# Reshaping a minibinder against serine acetyltransferase

The target is serine acetyltransferase from Flavobacteriales, possibly a single domain of it. The site is a largely hydrophobic surface formed by helices and loops near the start of the chain.

Target sequence: MLLLHRIAHFLYKKNIPFFPKLMEALIFLIFNSRIPSDVSIGKGSKFAYQGLSTLLVKGTVIGENCIIGMRATTGRKFPYKNVPRIGDKVWIGVNSVIIGPVIIEDNVIIAPNSVVNKSVPEYKIVGGNPAKIIGDVRNLDYDVFSNPKYKEGFSKYLN

Our 90-residue helical binder begins as: QEEEDEDEELAILEELKQALKKVFKAAGDVNLKRVAKVFKYFLKIFFKENGNDEEEEEEYIEALENAENVDELIDIFFDVIIDFYEKRKQ

This is the structural model for those sequences.
Amino acid sequence: MLLLHRIAHFLYKKNIPFFPKLMEALIFLIFNSRIPSDVSIGKGSKFAYQGLSTLLVKGTVIGENCIIGMRATTGRKFPYKNVPRIGDKVWIGVNSVIIGPVIIEDNVIIAPNSVVNKSVPEYKIVGGNPAKIIGDVRNLDYDVFSNPKYKEGFSKYLN
Amino acid sequence: QEEEDEDEELAILEELKQALKKVFKAAGDVNLKRVAKVFKYFLKIFFKENGNDEEEEEEYIEALENAENVDELIDIFFDVIIDFYEKRKQ
């Protein structure tokens, strides 16, 4: 999924018509996901489980070295026009919803099945519906970011 | 000017063609008929915007419908578009 989206985003920024919409249609067909071509996803970020059933609202910004769980959703909260802006080194848990004009700061963990409707400060772990601060990444008894699958992508974020 | 833009477009088209083949190979089983429907839809838009020979368009649509795998769909779709841009250089 990410390769198709990066192609779509590149063509979108070059103002090349036709092909960004084709890429969006193929992403929807293959991965059952809606990722508008204008969505910015920083270097080193990854979709877990191929990003199956992921929905990102137009204008979403995701920083560098993030992990985006499958079934993740960003959305607009009526009547606000601004959409979520997500920083660097953020882990978005499976099936989580981030809505409204919120800023998710760097080094945040959003637990699975969370509904985030407020901005989240750096290093916080949030969970629930509505999501609340439930911890701090710096206080974990284990290094979540040292998982071999994410070793280079995640463990760097704690330094 | 326009020739430079068309040469850049041809290079982008070839890179995109190869990238799509790589993506579909990694994706595994996909619904061939649904993929063909997407390519037919966008090919019709392409002909509408760039002028068309109705007989030629019908031939390409039939080829997409009869393709046996996704690589054939990709080849047919991009060959039409690449041929269009190559003819504009002449």
């Amino acid at each position: 999924m990410l390769l198709l989206h990066r192609i779509a985003h590149f063509l979108y920024k070059k103002n090349i018509p036709f092909f960004p919409k084709l890429m969006e249609a193929l992403i929807f067909l293959i991965f059952n996901s809606r990722i508008p071509s204008d969505v910015s996803i920083g270097k080193g970020s990854k979709f877990a489980y191929q990003g199956l059933s992921t929905l990102l609202v137009k204008g979403t910004v995701i920083g560098e070295n993030c992990i985006i769980g499958m079934r993740a959703t960003t959305g607009r909260k009526f009547p606000y026009k601004n959409v979520p802006r997500i920083g660097d080194k953020v882990w978005i848990g499976v099936n989580s919803v981030i809505i409204g004009p919120v800023i998710i700061e760097d080094n945040v963990i959003i637990a699975p099945n969370s509904v985030v409707n407020k901005s989240v400060p750096e290093y916080k772990i949030v969970g629930g519906n509505p999501a609340k601060i439930i911890g701090d990444v710096r206080n974990l008894d284990y290094d979540v970011f040292s998982n071999p699958k994410y070793k280079e992508g995640f463990s760097k974020y704690l330094n | 000017q326009e020739e430079e833009d068309e040469d850049e477009e041809l290079a982008i088209l070839e890179e995109l063609k190869q990238a799509l083949k790589k993506v579909f190979k990694a994706a595994g089983d996909v619904n061939l008929k649904r993929v063909a429907k997407v390519f037919k839809y966008f090919l019709k838009i392409f002909f509408k915007e760039n002028g068309n020979d109705e007989e030629e368009e019908e031939e390409y649509i039939e080829a997409l419908e009869n393709a046996e795998n996704v690589d054939e769909l990709i080849d047919i779709f991009f060959d039409v578009i690449i041929d269009f841009y190559e003819k504009r250089k002449q």

Every structure and every effect on binding here comes from computation, not experiment. Mutations are always in the binder, and each mutant is built on and compared with the baseline, the best design so far.

## Glu6→Ile/Ala27→Asn/Val38→Phe

Is predicted binding lower or higher after Glu6→Ile/Ala27→Asn/Val38→Phe? Higher, so this becomes the baseline. In helix 2, Val38 only grazes target Leu22, Ala25, Leu26 and Leu29, whereas the phenylalanine packs against them. Loop residue 27 goes from brushing target Ile30 to resting on Ile30 and Phe31; position 6 makes no steady contact either way.

Elsewhere, binder Glu8 gains a salt bridge to target Lys14, while binder Val35 loses target Leu29 and binder Phe42 loses target Lys21. Fuller packing plausibly helps, but no single mutation can take the credit.

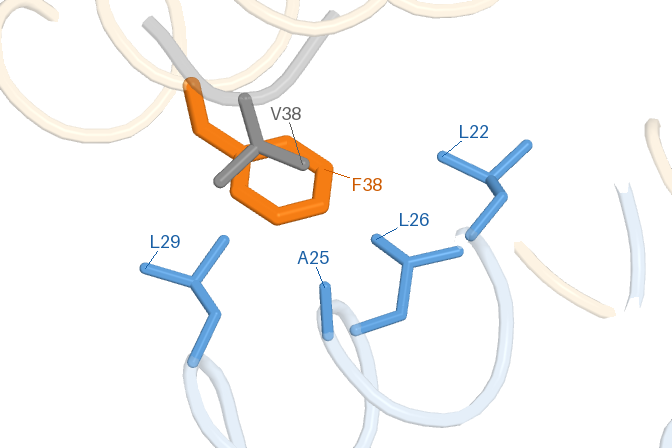
Val38→Phe beside target Leu22, Ala25, Leu26 and Leu29, with the old side chain gray, the new one orange and target residues blue. Here and below, any dashes link polar atoms that lie close in one sampled model; the description keeps to bonds found in a majority of the models.

## Arg34→Gln/Phe39→Ile/Phe42→Tyr

Is Arg34→Gln/Phe39→Ile/Phe42→Tyr a stronger binder than the baseline? No, it is predicted to be far weaker, with no reliable placement on the target. In the baseline's helix 2, Arg34 lies against target Leu29, Phe39 skims Leu26, and Phe42 covers Phe18, Leu22 and Ala25. Shortening the arginine or adding a hydroxyl to the ring could disturb that packing.

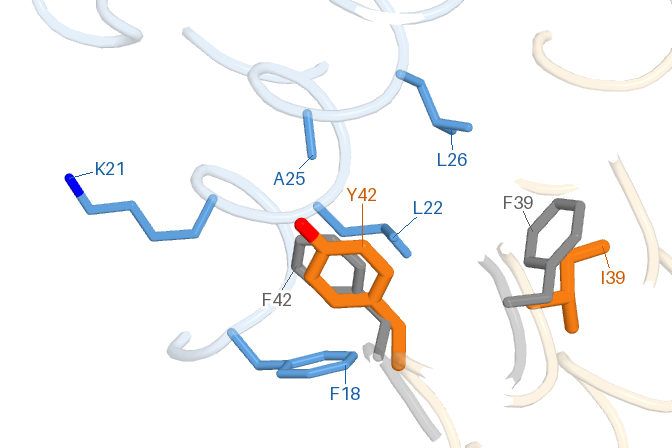
Phe42→Tyr and Phe39→Ile with target Phe18, Leu22, Ala25 and Leu26.

## Val23→Trp/Phe38→Val

Would you expect Val23→Trp/Phe38→Val to loosen the binder's hold? Yes, the modelled hold loosens sharply, leaving no convincing pose. Val23, in helix 1, sits against target Leu4 and Phe31, where tryptophan may be too bulky. Reverting position 38 also removes the ring that spans target Leu22 to Leu29.

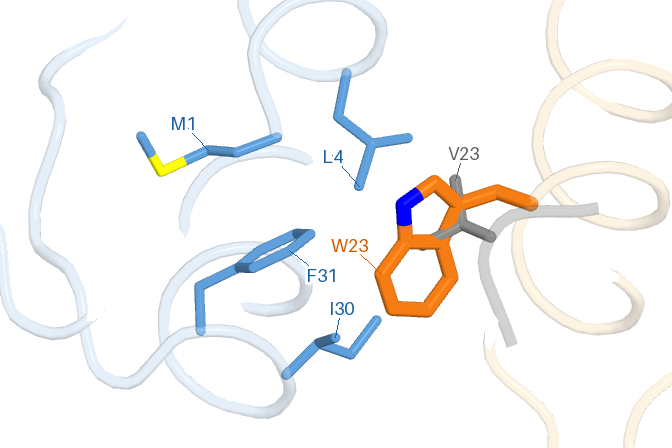
Val23→Trp near target Leu4, Ile30 and Phe31.

## Leu13→Ile/Leu16→Arg/Phe24→Ile/Phe39→Ile

Does predicted binding fall or rise with Leu13→Ile/Leu16→Arg/Phe24→Ile/Phe39→Ile? It falls steeply, and the binder's position becomes uncertain. Along helix 1, Leu13 meets target Phe19, Leu16 meets Ile7, Phe19 and Met23, and Phe24 meets Leu26 and Ile30; Phe39 is marginal. Arginine's charge among those nonpolar groups is a likely culprit, though it is not tested alone.

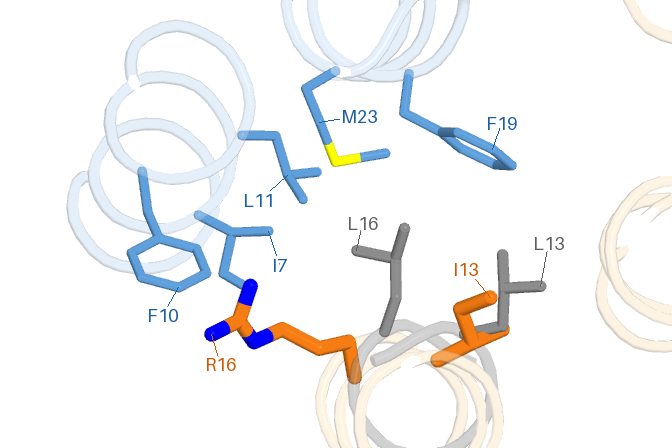
Leu16→Arg and Leu13→Ile, laid onto the earlier pose, with target Ile7, Phe19 and Met23.

## Phe38→Met/Tyr85→Phe

Does Phe38→Met/Tyr85→Phe outdo the baseline? No, computed binding is much weaker, without a trustworthy pose. Flexible methionine may not replace the broad ring lying on target Leu22, Ala25, Leu26 and Leu29. Tyr85, in helix 4, hardly reaches target Phe19, but losing its hydroxyl could also matter.

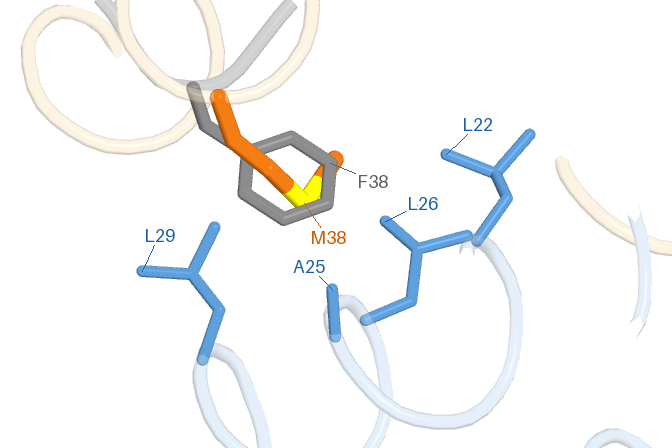
Phe38→Met facing target Leu22, Ala25, Leu26 and Leu29.

## Ile45→Trp

Should Ile45→Trp slacken the grip? Yes, the predicted loss is large, and no dependable complex emerges. Ile45, in helix 2, packs against Phe18 in a target loop. This lone mutation keeps the position hydrophobic, suggesting that tryptophan's size or shape is the trouble.

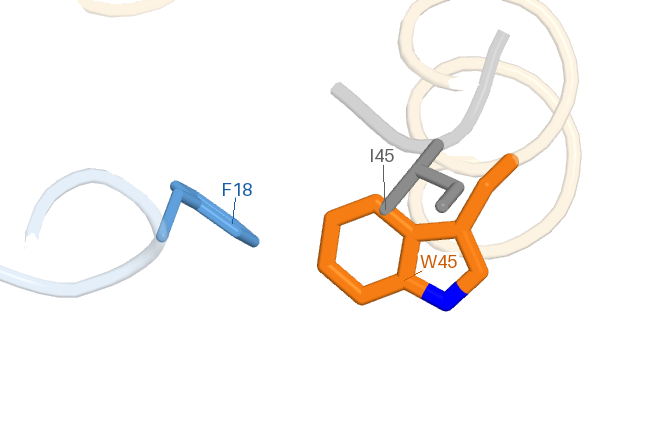
Ile45→Trp next to target Phe18.

## Glu8→Asp/Leu16→Phe/Phe77→Ala

Is modelled binding lower or higher after Glu8→Asp/Leu16→Phe/Phe77→Ala? Far lower, with the docking unresolved. Aspartate may be too short for Glu8's salt bridge to target Lys14, and a ring at 16 may crowd target Ile7, Phe19 and Met23. Alanine at 77 strips away the helix 4 ring that contacts target Phe18 and Leu22.

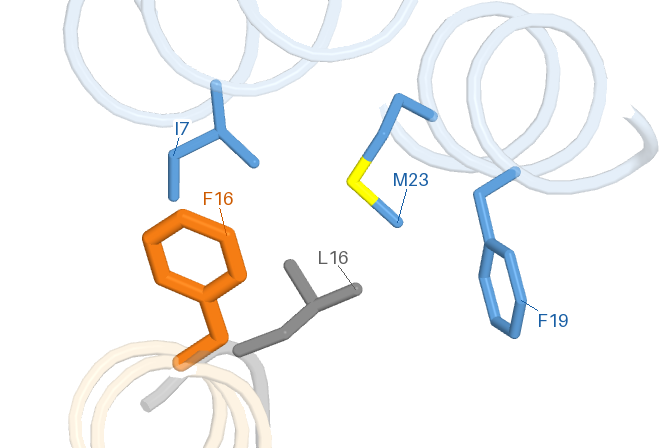
Leu16→Phe, superimposed on the earlier pose, with target Ile7, Phe19 and Met23.

## Val23→Ile

Is Val23→Ile the stronger binder? Yes, it is predicted to be stronger, and it becomes the baseline. Valine contacts target Leu4 and Phe31; isoleucine keeps Leu4 and trades Phe31 for Ile30. One extra carbon on a branched side chain apparently improves the fit in this setting.

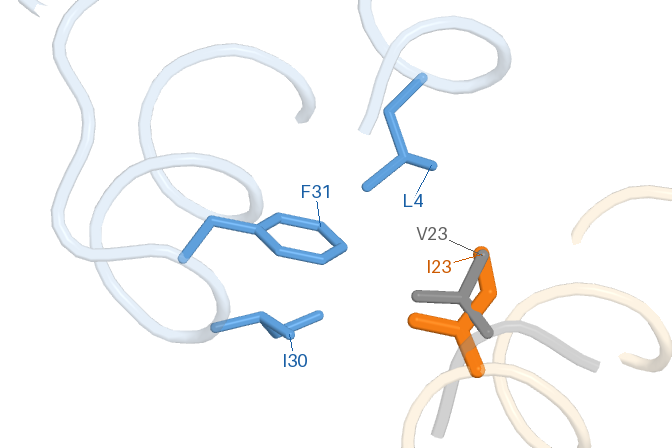
Val23→Ile among target Leu4, Ile30 and Phe31.

## Asn27→Tyr/Phe38→Trp/Phe39→Met/Glu49→Met

Would you expect Asn27→Tyr/Phe38→Trp/Phe39→Met/Glu49→Met to loosen the hold? Yes, severely in the prediction, which finds no settled pose. Asn27 rests on target Ile30 and Phe38 on the Leu22 to Leu29 stretch, so larger rings may overfill these spots. Phe39 and Glu49 merely brush target Leu26 and Phe18, respectively.

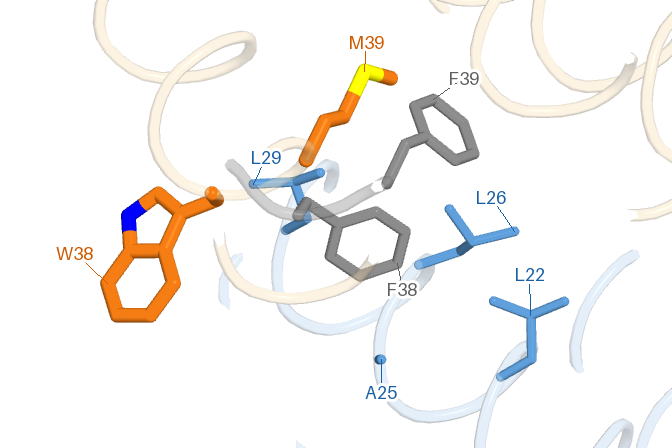
Phe38→Trp and Phe39→Met with target Leu22, Ala25, Leu26 and Leu29.

## Asn27→Met/Phe77→Ile

Which way does predicted binding move with Asn27→Met/Phe77→Ile? Sharply down, and the binder cannot be placed with confidence. Methionine replaces a compact polar residue beside target Ile30, while isoleucine may lack the ring's reach toward target Phe18 and Leu22. Either could be responsible.

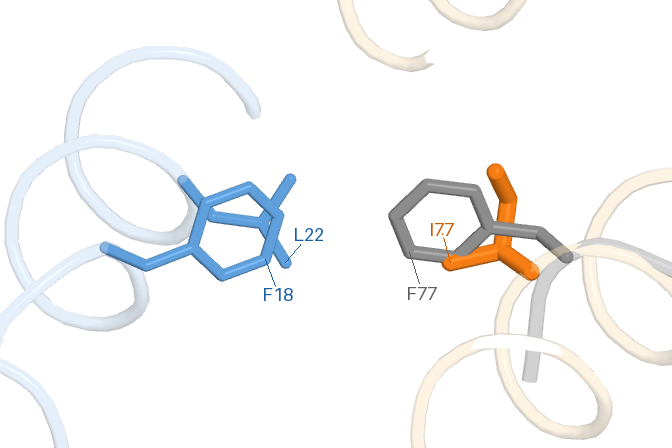
Phe77→Ile, overlaid on the earlier pose, with target Phe18 and Leu22.

## Phe46→Asp

Does Phe46→Asp bind more strongly than the baseline? No, it is computed to be far weaker, with no credible pose. Phe46, in helix 2, packs against target Phe18. Aspartate probably fails because it removes that aromatic contact and puts a charge beside a nonpolar ring.

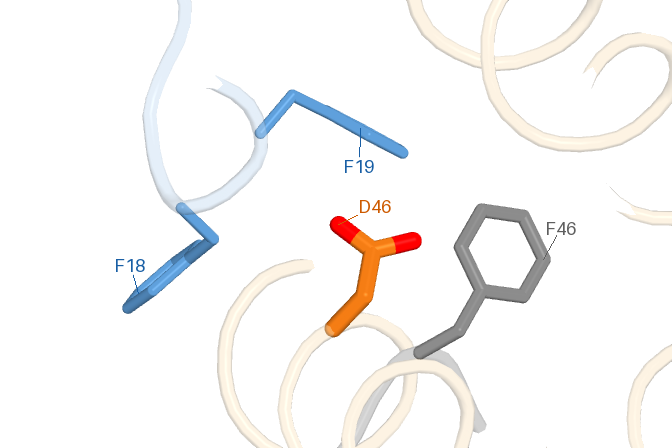
Phe46→Asp near target Phe18 and Phe19.

## Leu20→Val/Phe42→Gln

Would you expect Leu20→Val/Phe42→Gln to weaken the hold? No, the predicted hold tightens, and both mutations join the baseline. In helix 1, valine keeps Leu20's contact with target Leu26. Gln42 retains target Leu22 but gives up Phe18 and Ala25, while binder Leu16 picks up target Phe19. Smaller side chains may let the helices settle better, though the contacts alone do not explain the gain.

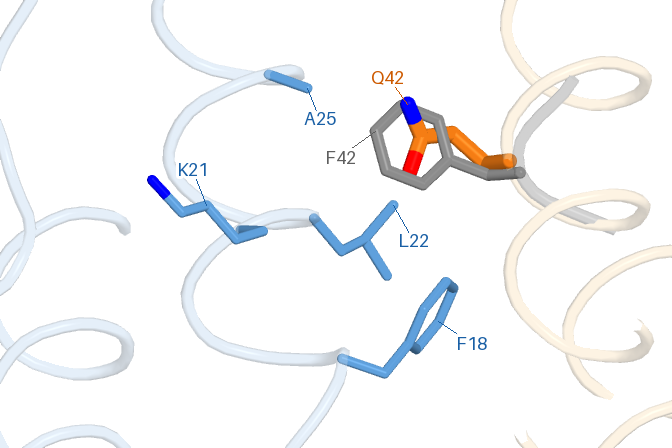
Phe42→Gln with target Phe18, Lys21, Leu22 and Ala25.

## Leu16→Pro/Ile23→Val/Phe39→Tyr/Glu49→Asp

Is predicted binding lower or higher after Leu16→Pro/Ile23→Val/Phe39→Tyr/Glu49→Asp? Much lower, with no clear pose. Proline lacks a backbone hydrogen-bond donor and may distort helix 1 where Leu16 meets target Ile7, Phe19 and Met23. Ile23, now against target Leu4 and Phe31, returns to a residue tolerated earlier, and positions 39 and 49 are peripheral, so proline is the chief suspect.

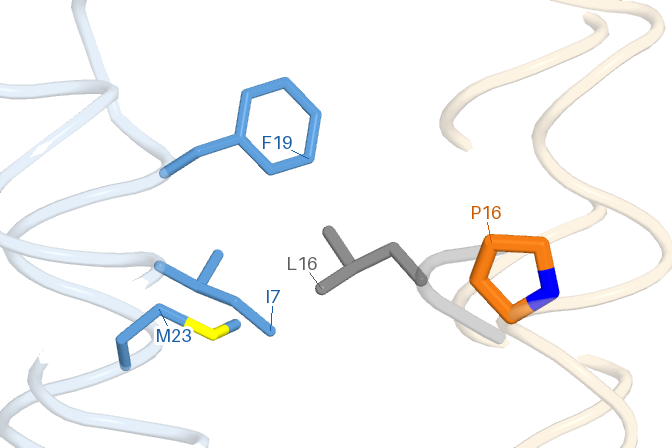
Leu16→Pro, placed on the earlier pose, with target Ile7, Phe19 and Met23.

## Phe38→Tyr/Glu49→Phe/Phe77→Tyr

Is Phe38→Tyr/Glu49→Phe/Phe77→Tyr a stronger binder? No, its modelled binding is far weaker and its placement doubtful. Phe38 and Phe77 both press on target Leu22 and its nonpolar neighbours, where new hydroxyls may find no hydrogen-bond partner. Position 49, which only skims target Phe18, gains a bulky ring too.

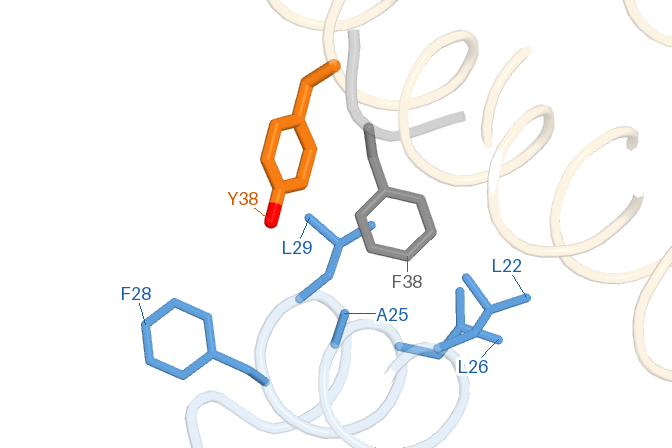
Phe38→Tyr against target Leu22, Ala25, Leu26 and Leu29.

## Ile23→Val/Phe39→His/Gln42→Asp/Phe46→Trp

Might Ile23→Val/Phe39→His/Gln42→Asp/Phe46→Trp loosen the grip? Yes, greatly in the model, which gives no firm pose. Aspartate brings charge to where Gln42 touches target Leu22, and tryptophan may crowd Phe46's partner, target Phe18. The changes at 23, by target Leu4 and Phe31, and at 39, just reaching Leu26, cannot be separated from these.

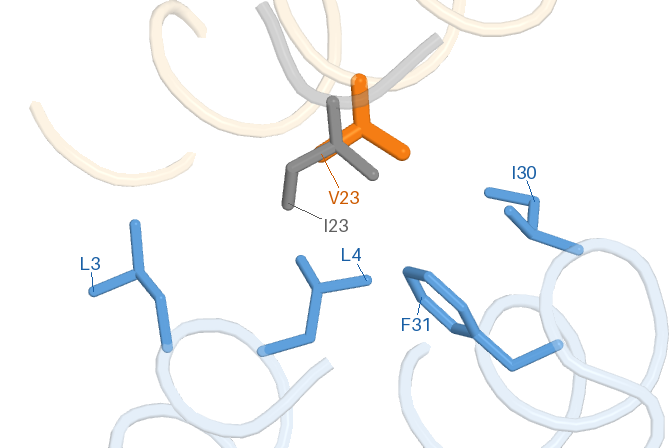
Ile23→Val near target Leu3, Leu4, Ile30 and Phe31.

## Leu16→Ile/Ile23→Val/Ile74→Val/Asp83→Arg

Does predicted binding drop or climb with Leu16→Ile/Ile23→Val/Ile74→Val/Asp83→Arg? It climbs, and all these mutations are kept. Ile16 holds target Ile7 and Met23 but releases Phe19. Val23 adds target Ile30 to Leu4 and Phe31, and binder Ala19 gains target Leu3. Positions 74 and 83, in helix 4, make no steady target contact before or after. Helix 1 may be seated better, and the preference at 23 seems to depend on the surrounding residues.

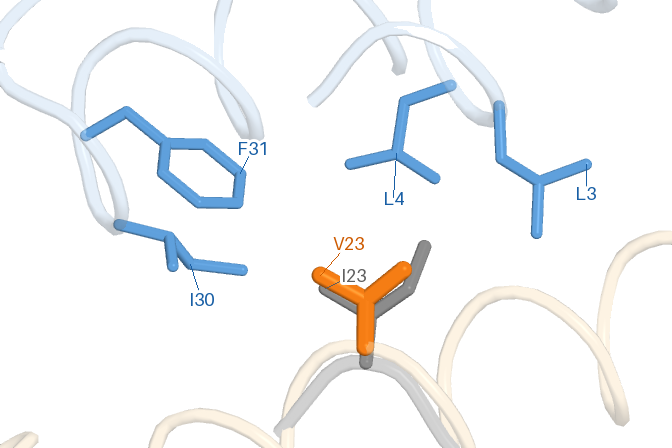
Ile23→Val with target Leu3, Leu4, Ile30 and Phe31.

## What this target asks of a binder

That last mutant is the best overall, with a confidently modelled interface and predicted binding far better than the starting design's.

Final sequence: QEEEDIDEELAILEEIKQAVKKVFKANGDVNLKRVAKFFKYQLKIFFKENGNDEEEEEEYIEALENAENVDELVDIFFDVIIRFYEKRKQ

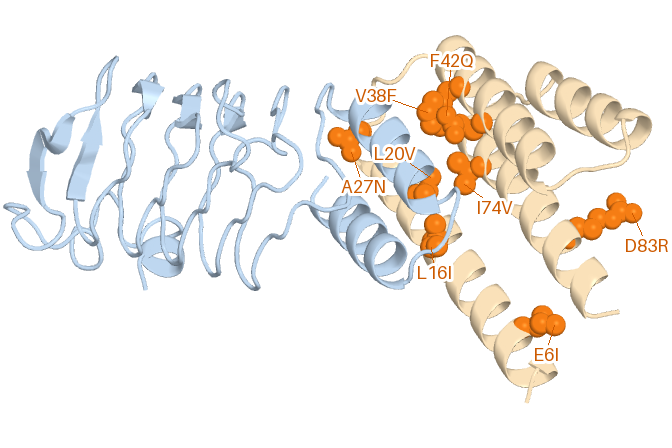
The final complex, with the target pale blue, the binder pale orange and side chains that differ from the start as orange spheres.

The predictions favor closely fitted hydrophobic packing. In helix 1, that means leucine or isoleucine at 16 against target Ile7 and Met23, valine at 20 on target Leu26, and valine or isoleucine at 23 by target Leu4, Ile30 and Phe31. Binder Phe24, Asn27 and Arg34 cover target Leu26, Leu29, Ile30 and Phe31 between them.

They also favor phenylalanine at 38, spanning target Leu22 to Leu29, with neutral glutamine accepted at 42. Binder Ile45, Phe46 and Phe77 gather around target Phe18, while binder Leu13 and Ile81 meet target Phe19.

The clearest things to avoid are tryptophan at 45 and aspartate at 46, each tested alone. Combined mutations give more tentative warnings against charge, proline or a ring at 16, tryptophan at 23, aspartate at 42, and replacing Phe38 or Phe77. On this surface, the predictions reward fit more than sheer bulk.